A helical minibinder for the Obg domain of GTPase Obg

The site on the Obg domain of GTPase Obg from Baumannia cicadellinicola subsp. Homalodisca coagulata poses a mixed chemical problem. Its strands and loops place aromatic and aliphatic side chains, which suit a nonpolar cover, beside charges and backbone groups that need polar partners when water is displaced.

Target sequence: MKFIDEATIIVAAGDGGNGCISFRREKYIPFGPAEGGDGGNGGNVWLQADENLNTLIDYHFQHNFHAENGKHGQGKNFTGKCGKDLTIKVPIGTRVVDQNTNEILGDLIVHQQYLLVAKGGLRGLGNNHFKSSANCTPRKKTNGTKGEIRRLQLELILL

Starting binder, 83 residues: MSARERRNARMMLRNIEYLLRRLARNGPGDDDAREILESLIRQFPGPAREELEEVYREVESGRYPDDRSMDRLIEDFRRLYAQ

Predicted starting complex, target first:
């Protein structure tokens, strides 16, 4: 039986959702107060040690993993939903190396131990966030940031 | 506590800090972050686990440390696992 003790995967965390520019529509007022909602954070990517796995063979068949993006903000101060995190199961005794920097991100040596391998992007802020007593109709928002993308080398080590 | 165990605890503390700050910014609705944070704290090795459990109970009740208090808390924990 062939034992697979290393693999390479690409993980992409979700992007943050954008903030929204929106104004409350009121009768007889051209522009009501800002009510644009924030976006949601993008989902993270985690690795988790699982005692029921003993090989990296699955990662020779699937190499690319993407956590969910955060949703954009909407009017009526509606905050976008955060993107769902992605958890990738690996055997106990897996060493994780960032292939681009050669940094060892961690060793997963305890069942159910998590390692963060890609941070989700931060939410953007809607114009409701920027209201002040001096300006209740700001035309400012921020965009969500990009999630991290990493190329990972996975290696089984003896414990 | 061995050097390897200290290194792993420091890495777990970085994850805990990240999740605590993310929850403070988002509040309700980040169920994945809450679930993972609880798991990390429950598995956290060494003497700081009880203190991290207390911090998490405050977070569950909606009492997030401000950024300055969070910075001091995490720095104190980092000093415990420096070496």
């Amino acid at each position: 039986m062939k034992f697979i003790d290393e693999a390479t995967i690409i993980v992409a965390a979700g992007d943050g959702g954008n903030g929204c520019i929106s104004f409350r529509r009121e009768k007889y007022i051209p522009f009501g107060p800002a009510e644009g909602g924030d976006g949601g954070n993008g989902g993270n990517v985690w690795l988790q040690a699982d005692e029921n796995l003993n090989t990296l063979i699955d990662y020779h068949f699937q190499h690319n993993f993407h956590a969910e993006n955060g949703k954009h903000g909407q009017g009526k101060n509606f905050t976008g939903k955060c993107g769902k995190d992605l958890t990738i199961k690996v055997p106990i005794g897996t060493r994780v190396v960032d292939q681009n920097t050669n940094e060892i991100l961690g060793d997963l040596i305890v069942h159910q131990q998590y390692l963060l391998v890609a941070k989700g992007g931060l939410r953007g802020l809607g114009n409701n966030h920027f209201k002040s007593s001096a300006n209740c109709t700001p035309r400012k928002k921020t965009n969500g940031t990009k999630g991290e993308i990493r190329r990972l080398q996975l290696e089984l080590i003896l414990l | 506590m061995s050097a390897r165990e200290r290194r792993n605890a420091r890495m777990m503390l970085r994850n805990i800090e990240y999740l605590l700050r993310r929850l403070a910014r988002n509040g309700p609705g980040d169920d994945d972050a809450r679930e993972i944070l609880e798991s990390l704290i429950r598995q956290f090795p060494g003497p700081a686990r009880e203190e991290l459990e207390e911090v998490y109970r405050e977070v569950e009740s909606g009492r997030y440390p401000d950024d300055r208090s969070m910075d001091r808390l995490i720095e104190d924990f980092r000093r415990l696992y420096a070496q």

Nothing here is measured at the bench: all structures and outcomes are computed. The binder initially meets the target with helices 1 and 2. Each step changes the parent sequence, meaning the best design so far, and is compared with it.

Step 1. The predicted effect of changing isoleucine 36 to phenylalanine and leucine 40 to tyrosine is that binding gets much weaker. In the parent, both helix 2 residues lie against target Tyr114, and Ile36 also touches target Trp46. The variant has no reliable placement on the target. Two added rings may crowd an already aromatic surface, and the parent stays.

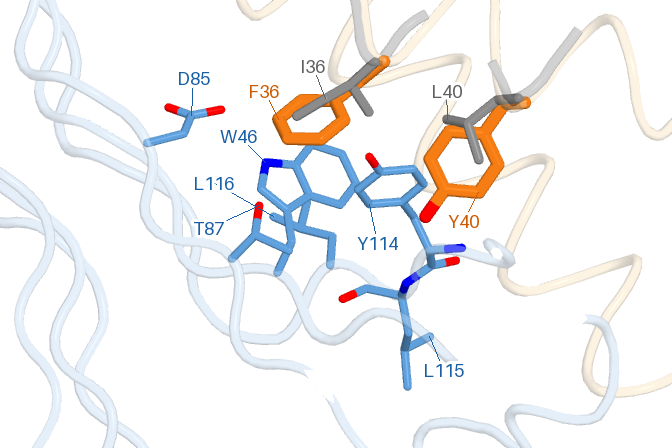
Isoleucine 36 to phenylalanine and leucine 40 to tyrosine near target Trp46 and Tyr114, with old side chains gray, new ones orange and target residues blue. These views use one predicted model apiece and draw its polar contacts as dashes; the description keeps to bonds found in a majority of the models.

Step 2. Changing tyrosine 18 to glutamate and arginine 22 to tyrosine, both in helix 1, renders the binder far less potent in the prediction. Tyr18 covers target Asn44, Leu116 and Lys119, while Arg22 hydrogen-bonds to target Asn44 and the Gly42 backbone. The variant's position is uncertain. Glutamate may be a poor substitute for a ring over leucine, even with a lysine nearby.

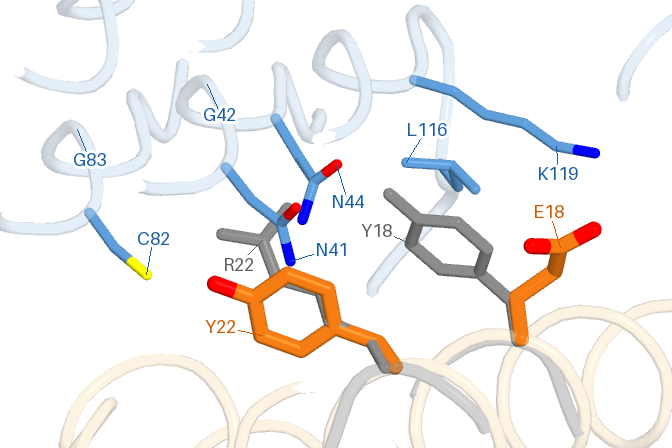
Tyrosine 18 to glutamate and arginine 22 to tyrosine, overlaid on the parent's pose near target Asn44, Leu116 and Lys119.

Step 3. Put simply, changing leucine 19 to isoleucine and arginine 22 to tyrosine is predicted to make the binder stick far less tightly. No dependable pose emerges. Leu19 rests on target Trp46, where isoleucine's branching could alter the fit. Tyr22 is shared with step 2, which casts suspicion on it without isolating it.

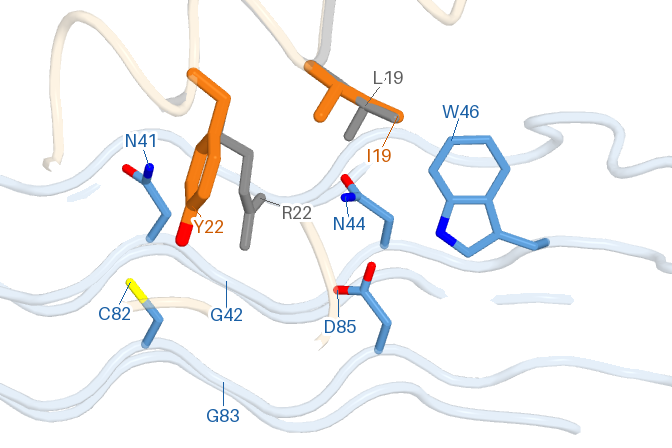
Leucine 19 to isoleucine and arginine 22 to tyrosine, overlaid on the parent's pose near target Asn41, Asn44 and Trp46.

Step 4. Following the changes tyrosine 18 to histidine and asparagine 26 to valine, the modelled complex shows severely impaired binding. Its geometry is unresolved. Histidine offers a smaller, more polar ring to target Leu116, and valine cannot reproduce the side-chain hydrogen bonding of Asn26, which reaches target Asn41 from helix 1.

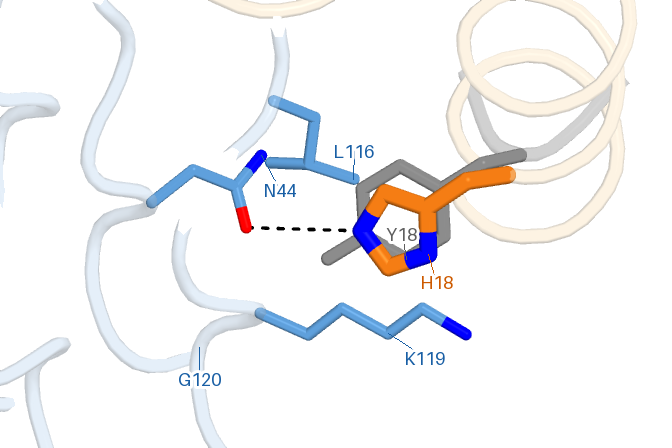
Tyrosine 18 to histidine beside target Asn44, Leu116 and Lys119.

Step 5. Change asparagine 15 to isoleucine and glutamine 43 to histidine, and the design ends up a much weaker predicted binder. In the parent, Asn15 of helix 1 touches target Trp46, and Gln43 of helix 2 hydrogen-bonds to the target's Gln112 backbone. With both amides gone there is no trustworthy pose, so a nonpolar residue beside the tryptophan brings no evident reward.

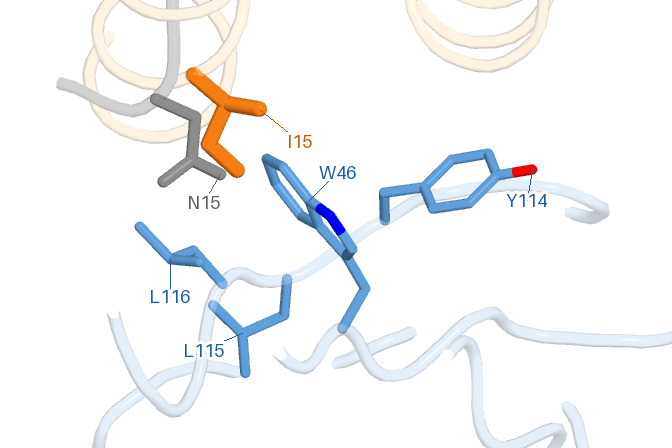
Asparagine 15 to isoleucine near target Trp46, Leu115 and Leu116.

Step 6. The expected effect of changing arginine 22 to valine and leucine 40 to phenylalanine is a large loss of binding. The variant finds no convincing placement. Valine lacks arginine's reach and hydrogen-bond donors for target Gly42 and Asn44, and phenylalanine may crowd target Tyr114. The starting design remains the parent.

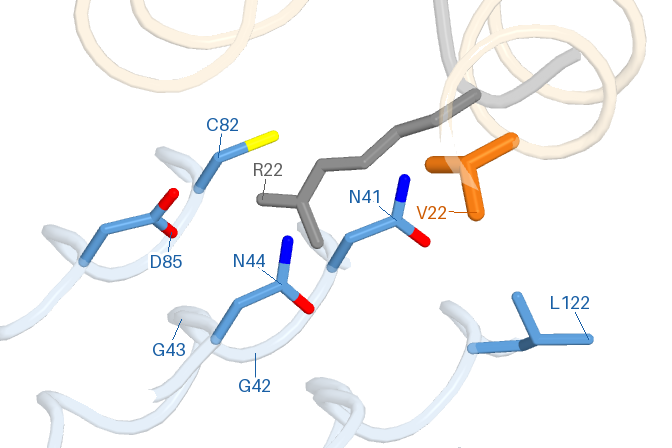
Arginine 22 to valine near target Asn41, Gly42 and Asn44.

Step 7. Changing tyrosine 18 to phenylalanine and isoleucine 36 to lysine renders the binder more potent in the prediction. Phe18 gives up the hydrogen bond to target Asn44 but keeps the ring's packing and adds target Trp46. Lys36 still lies along Trp46 and Tyr114, plausibly using its hydrocarbon stem. Binder Asn15 and Ser39 gain hydrogen bonds to the backbones of target Leu116 and Gln112, respectively, while Arg22 loses its bonds to Gly42 and Asn44, and Asp32 its bond to target Asp85. A better seating of the helices may outweigh those losses. Both changes enter the parent sequence.

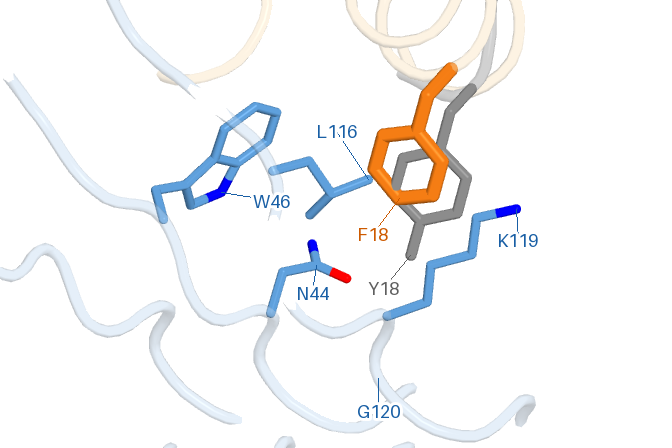
Tyrosine 18 to phenylalanine among target Asn44, Trp46, Leu116 and Lys119.

Step 8. Changing arginine 7 to isoleucine and aspartate 32 to threonine is expected to make the binder stick much less tightly. Each removes a like-charge pairing, with target Arg95 and Asp85 respectively. Ile7 makes no lasting contact, Thr32 touches Asp85, and binder Lys36 gains a salt bridge to that aspartate. However, binder Asn15 loses its backbone partner and Phe18 leaves target Trp46, which may cost more than the charge relief returns. Neither change is kept.

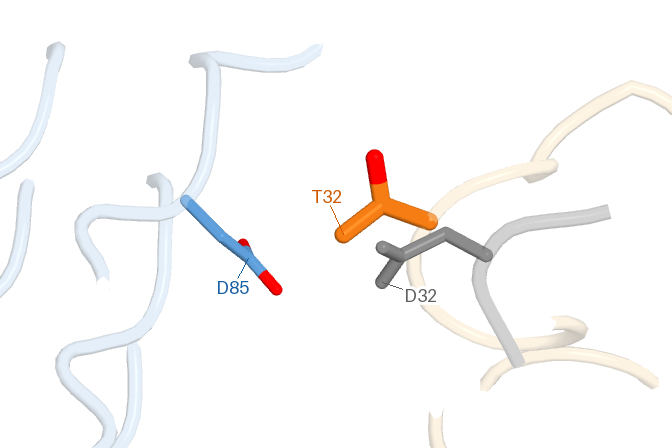
Aspartate 32 to threonine beside target Asp85.

Step 9. Following the changes serine 39 to alanine and leucine 40 to tyrosine, the complex shows impaired predicted binding. Both positions still touch target Tyr114, and Tyr40 adds a hydrogen bond to its backbone. But alanine has no hydroxyl for the target's Gln112 backbone, and binder Asn15 and Gln43 lose their bonds to the backbones of Leu116 and His111. The trade appears unfavorable, and the parent stays.

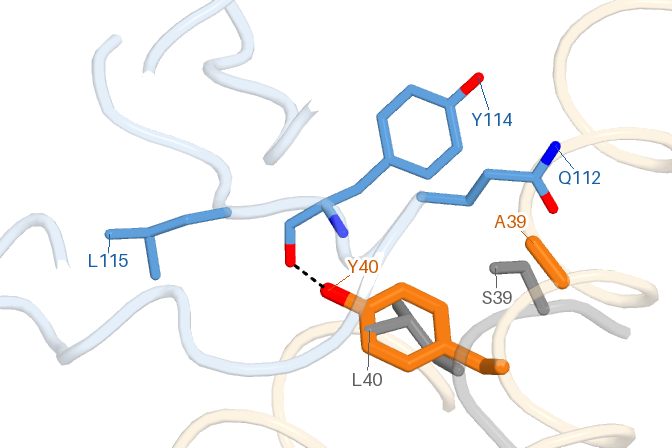
Serine 39 to alanine and leucine 40 to tyrosine near target Gln112 and Tyr114.

Step 10. Change arginine 4 to tyrosine and asparagine 15 to tyrosine, and the design ends up a far weaker binder in the model. No clear pose remains. Tyrosine cannot form the salt bridge that Arg4 makes from helix 1 to target Asp107, and it may be too bulky where Asn15 reaches the target's Leu116 backbone.

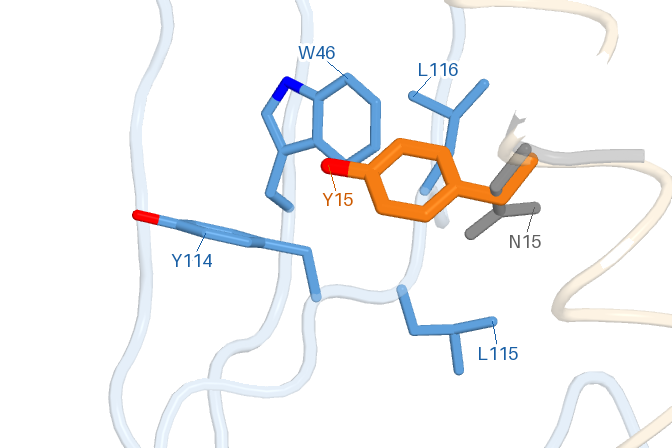
Asparagine 15 to tyrosine, overlaid on the parent's pose near target Trp46, Leu115 and Leu116.

Step 11. The computed effect of changing asparagine 8 to arginine and phenylalanine 18 to tyrosine is that binding gets much weaker. The variant cannot be placed with confidence. Asn8, in helix 1, hydrogen-bonds to the target's Asp107 backbone, a close approach that may not suit a long arginine. Tyr18 restores a hydroxyl that the starting design accommodates, so its share of the loss is unclear.

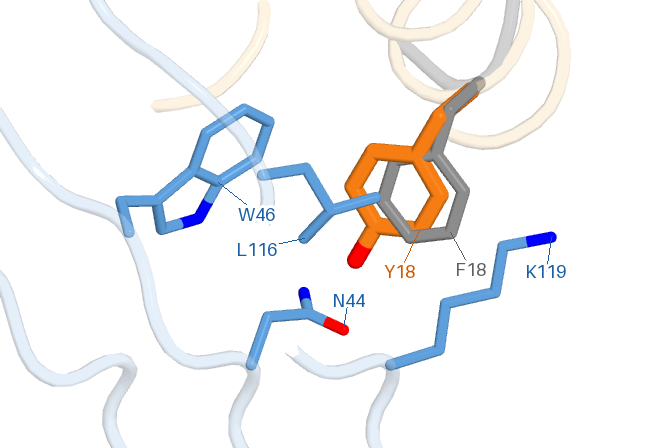
Phenylalanine 18 to tyrosine, overlaid on the parent's pose near target Asn44, Trp46 and Leu116.

Step 12. Changing methionine 11 to alanine and tyrosine 81 to leucine renders the binder more potent, as computed. Met11 of helix 1 lies against target Leu105 and Gly106, whereas Ala11 only grazes Leu105. Position 81, in helix 4, has no persistent target contact before or after. The contacts do not explain the gain, though alanine's preference for helices could contribute. Both changes are carried forward.

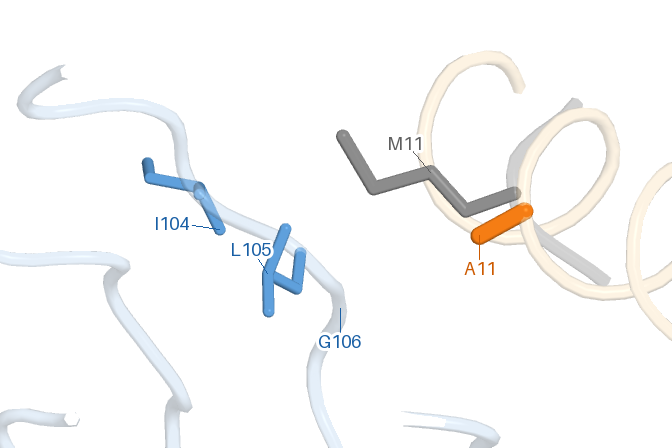
Methionine 11 to alanine beside target Ile104, Leu105 and Gly106.

Step 13. Changing phenylalanine 18 to tyrosine and lysine 36 to methionine is predicted to make the binder stick far less tightly. The pose becomes uncertain. Methionine keeps a flexible chain for target Trp46 and Tyr114 but drops the charge, while tyrosine returns a hydroxyl near target Asn44. Together with step 11, this suggests a preference for Phe18, although neither step tests it alone.

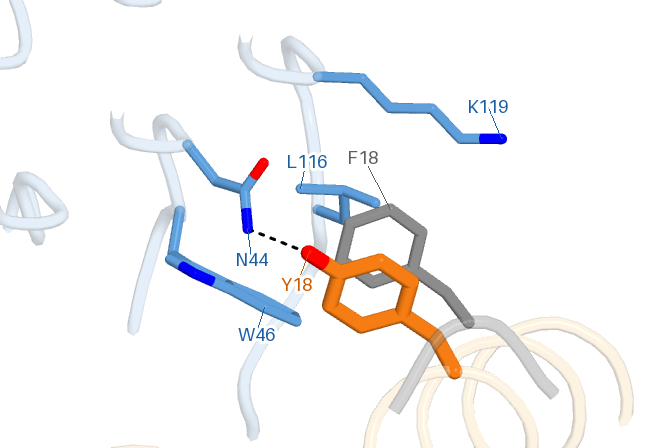
Phenylalanine 18 to tyrosine near target Asn44, Trp46, Leu116 and Lys119.

Step 14. Following the changes aspartate 32 to glutamate and lysine 36 to arginine, the modelled complex shows greatly impaired binding. Arg36 keeps the packing on target Trp46 and Tyr114 and adds a salt bridge to Asp85 and a hydrogen bond to Thr87. Glu32 remains near the like charge of Asp85. The longer acid might worsen that repulsion, but the contacts do not account for so large a loss.

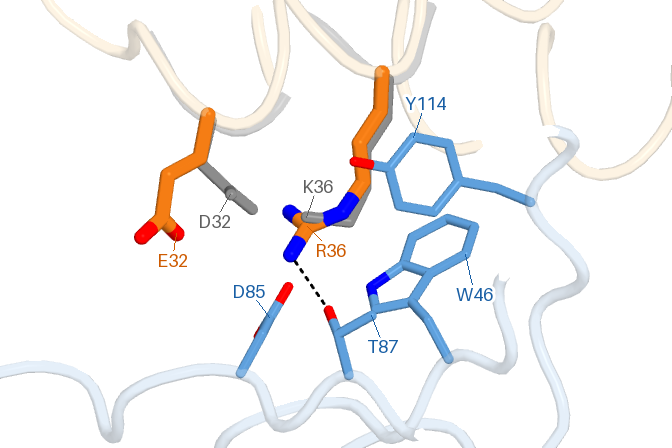
Aspartate 32 to glutamate and lysine 36 to arginine near target Trp46, Asp85, Thr87 and Tyr114.

Step 15. Change asparagine 15 to methionine and serine 39 to phenylalanine, and the design ends up a much weaker predicted binder. It has no credible pose. The parent's small polar side chains bond to the target's backbone at Leu116 and Gln112. Their larger, nonpolar replacements cannot do the same and may hold the helices away from the surface.

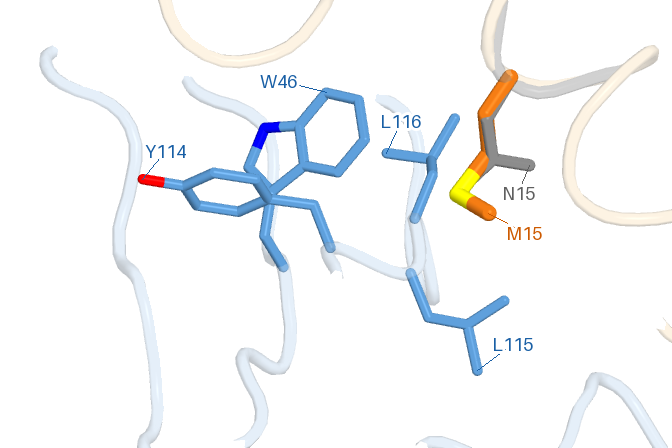
Asparagine 15 to methionine, overlaid on the parent's pose near target Trp46 and Leu116.

Step 16. The likely effect of changing phenylalanine 18 to aspartate and leucine 40 to valine is a steep fall in predicted binding. The variant's placement is unreliable. Leu40 only brushes target Tyr114 in this parent, so the stronger suspect is aspartate, which puts a short, charged group where a ring covers target Trp46 and Leu116. The parent from step 12 stays.

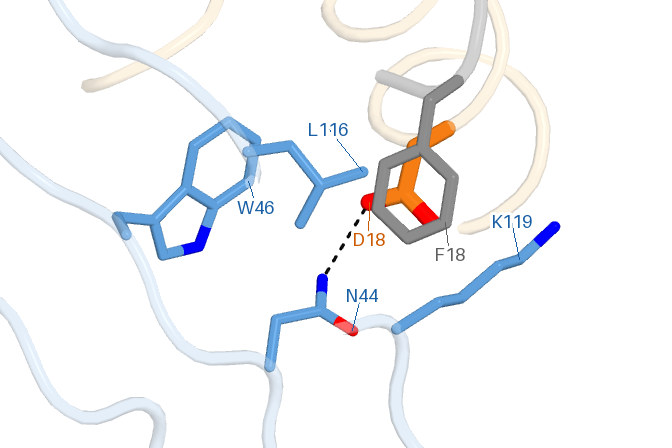
Phenylalanine 18 to aspartate among target Asn44, Trp46, Leu116 and Lys119.

Step 17. Changing asparagine 8 to serine and glutamine 43 to asparagine renders the binder more potent in the prediction. Ser8 keeps the hydrogen bond to the target's Asp107 backbone, adds one to Gln113, and nestles against Asp107 and Ile109. Asn43 retains contact with target Val110 and the bond to the His111 backbone, though it no longer touches Gln113. Binder Arg4 gains a bond to the target's Gly93 backbone. Shorter polar side chains may let the helices settle closer to this loop. Both changes are kept.

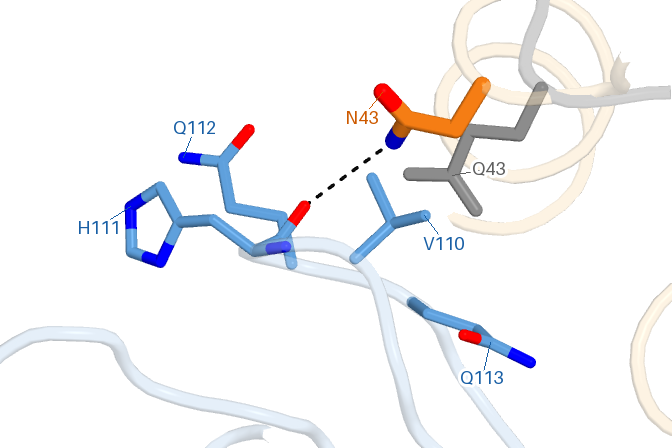
Glutamine 43 to asparagine beside target Val110, His111, Gln112 and Gln113.

The design from step 17 is the best overall, with a confidently modelled interface and much stronger predicted binding than the start. It carries Ser8, Ala11, Phe18, Lys36, Asn43 and Leu81.

Final binder: MSARERRSARAMLRNIEFLLRRLARNGPGDDDAREKLESLIRNFPGPAREELEEVYREVESGRYPDDRSMDRLIEDFRRLLAQ

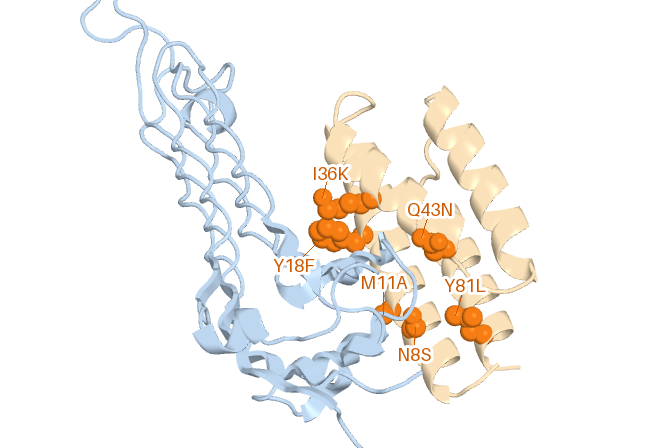
The final complex, with the target pale blue, the binder pale orange and side chains that differ from the start as orange spheres.

Because the changes come in pairs, preferences at single positions are inferences. The predictions favor covering the target's Trp46, Leu116 and Tyr114 with Phe18, Leu19, the long stem of Lys36 and Leu40. Around that patch they favor compact polar residues that reach the target's backbone: Ser8 to Asp107, Asn15 to Leu116, Ser39 to Gln112 and Asn43 to His111. Binder Arg4 and Arg7 supply positive charge for target Asp107, and Arg22 does so for Asp85, while alanine suffices at position 11.

The predictions disfavor designs with acids or histidine at binder position 18, larger nonpolar residues at 15, aromatic rings at 36, 39 or 40, or tyrosine or valine in place of Arg22. Neither relieving like charges nor adding a salt bridge from position 36 to target Asp85 is enough to improve a design here. What the computed designs favor most consistently is a close fit that preserves both the aromatic packing and the hydrogen bonds to the target's backbone.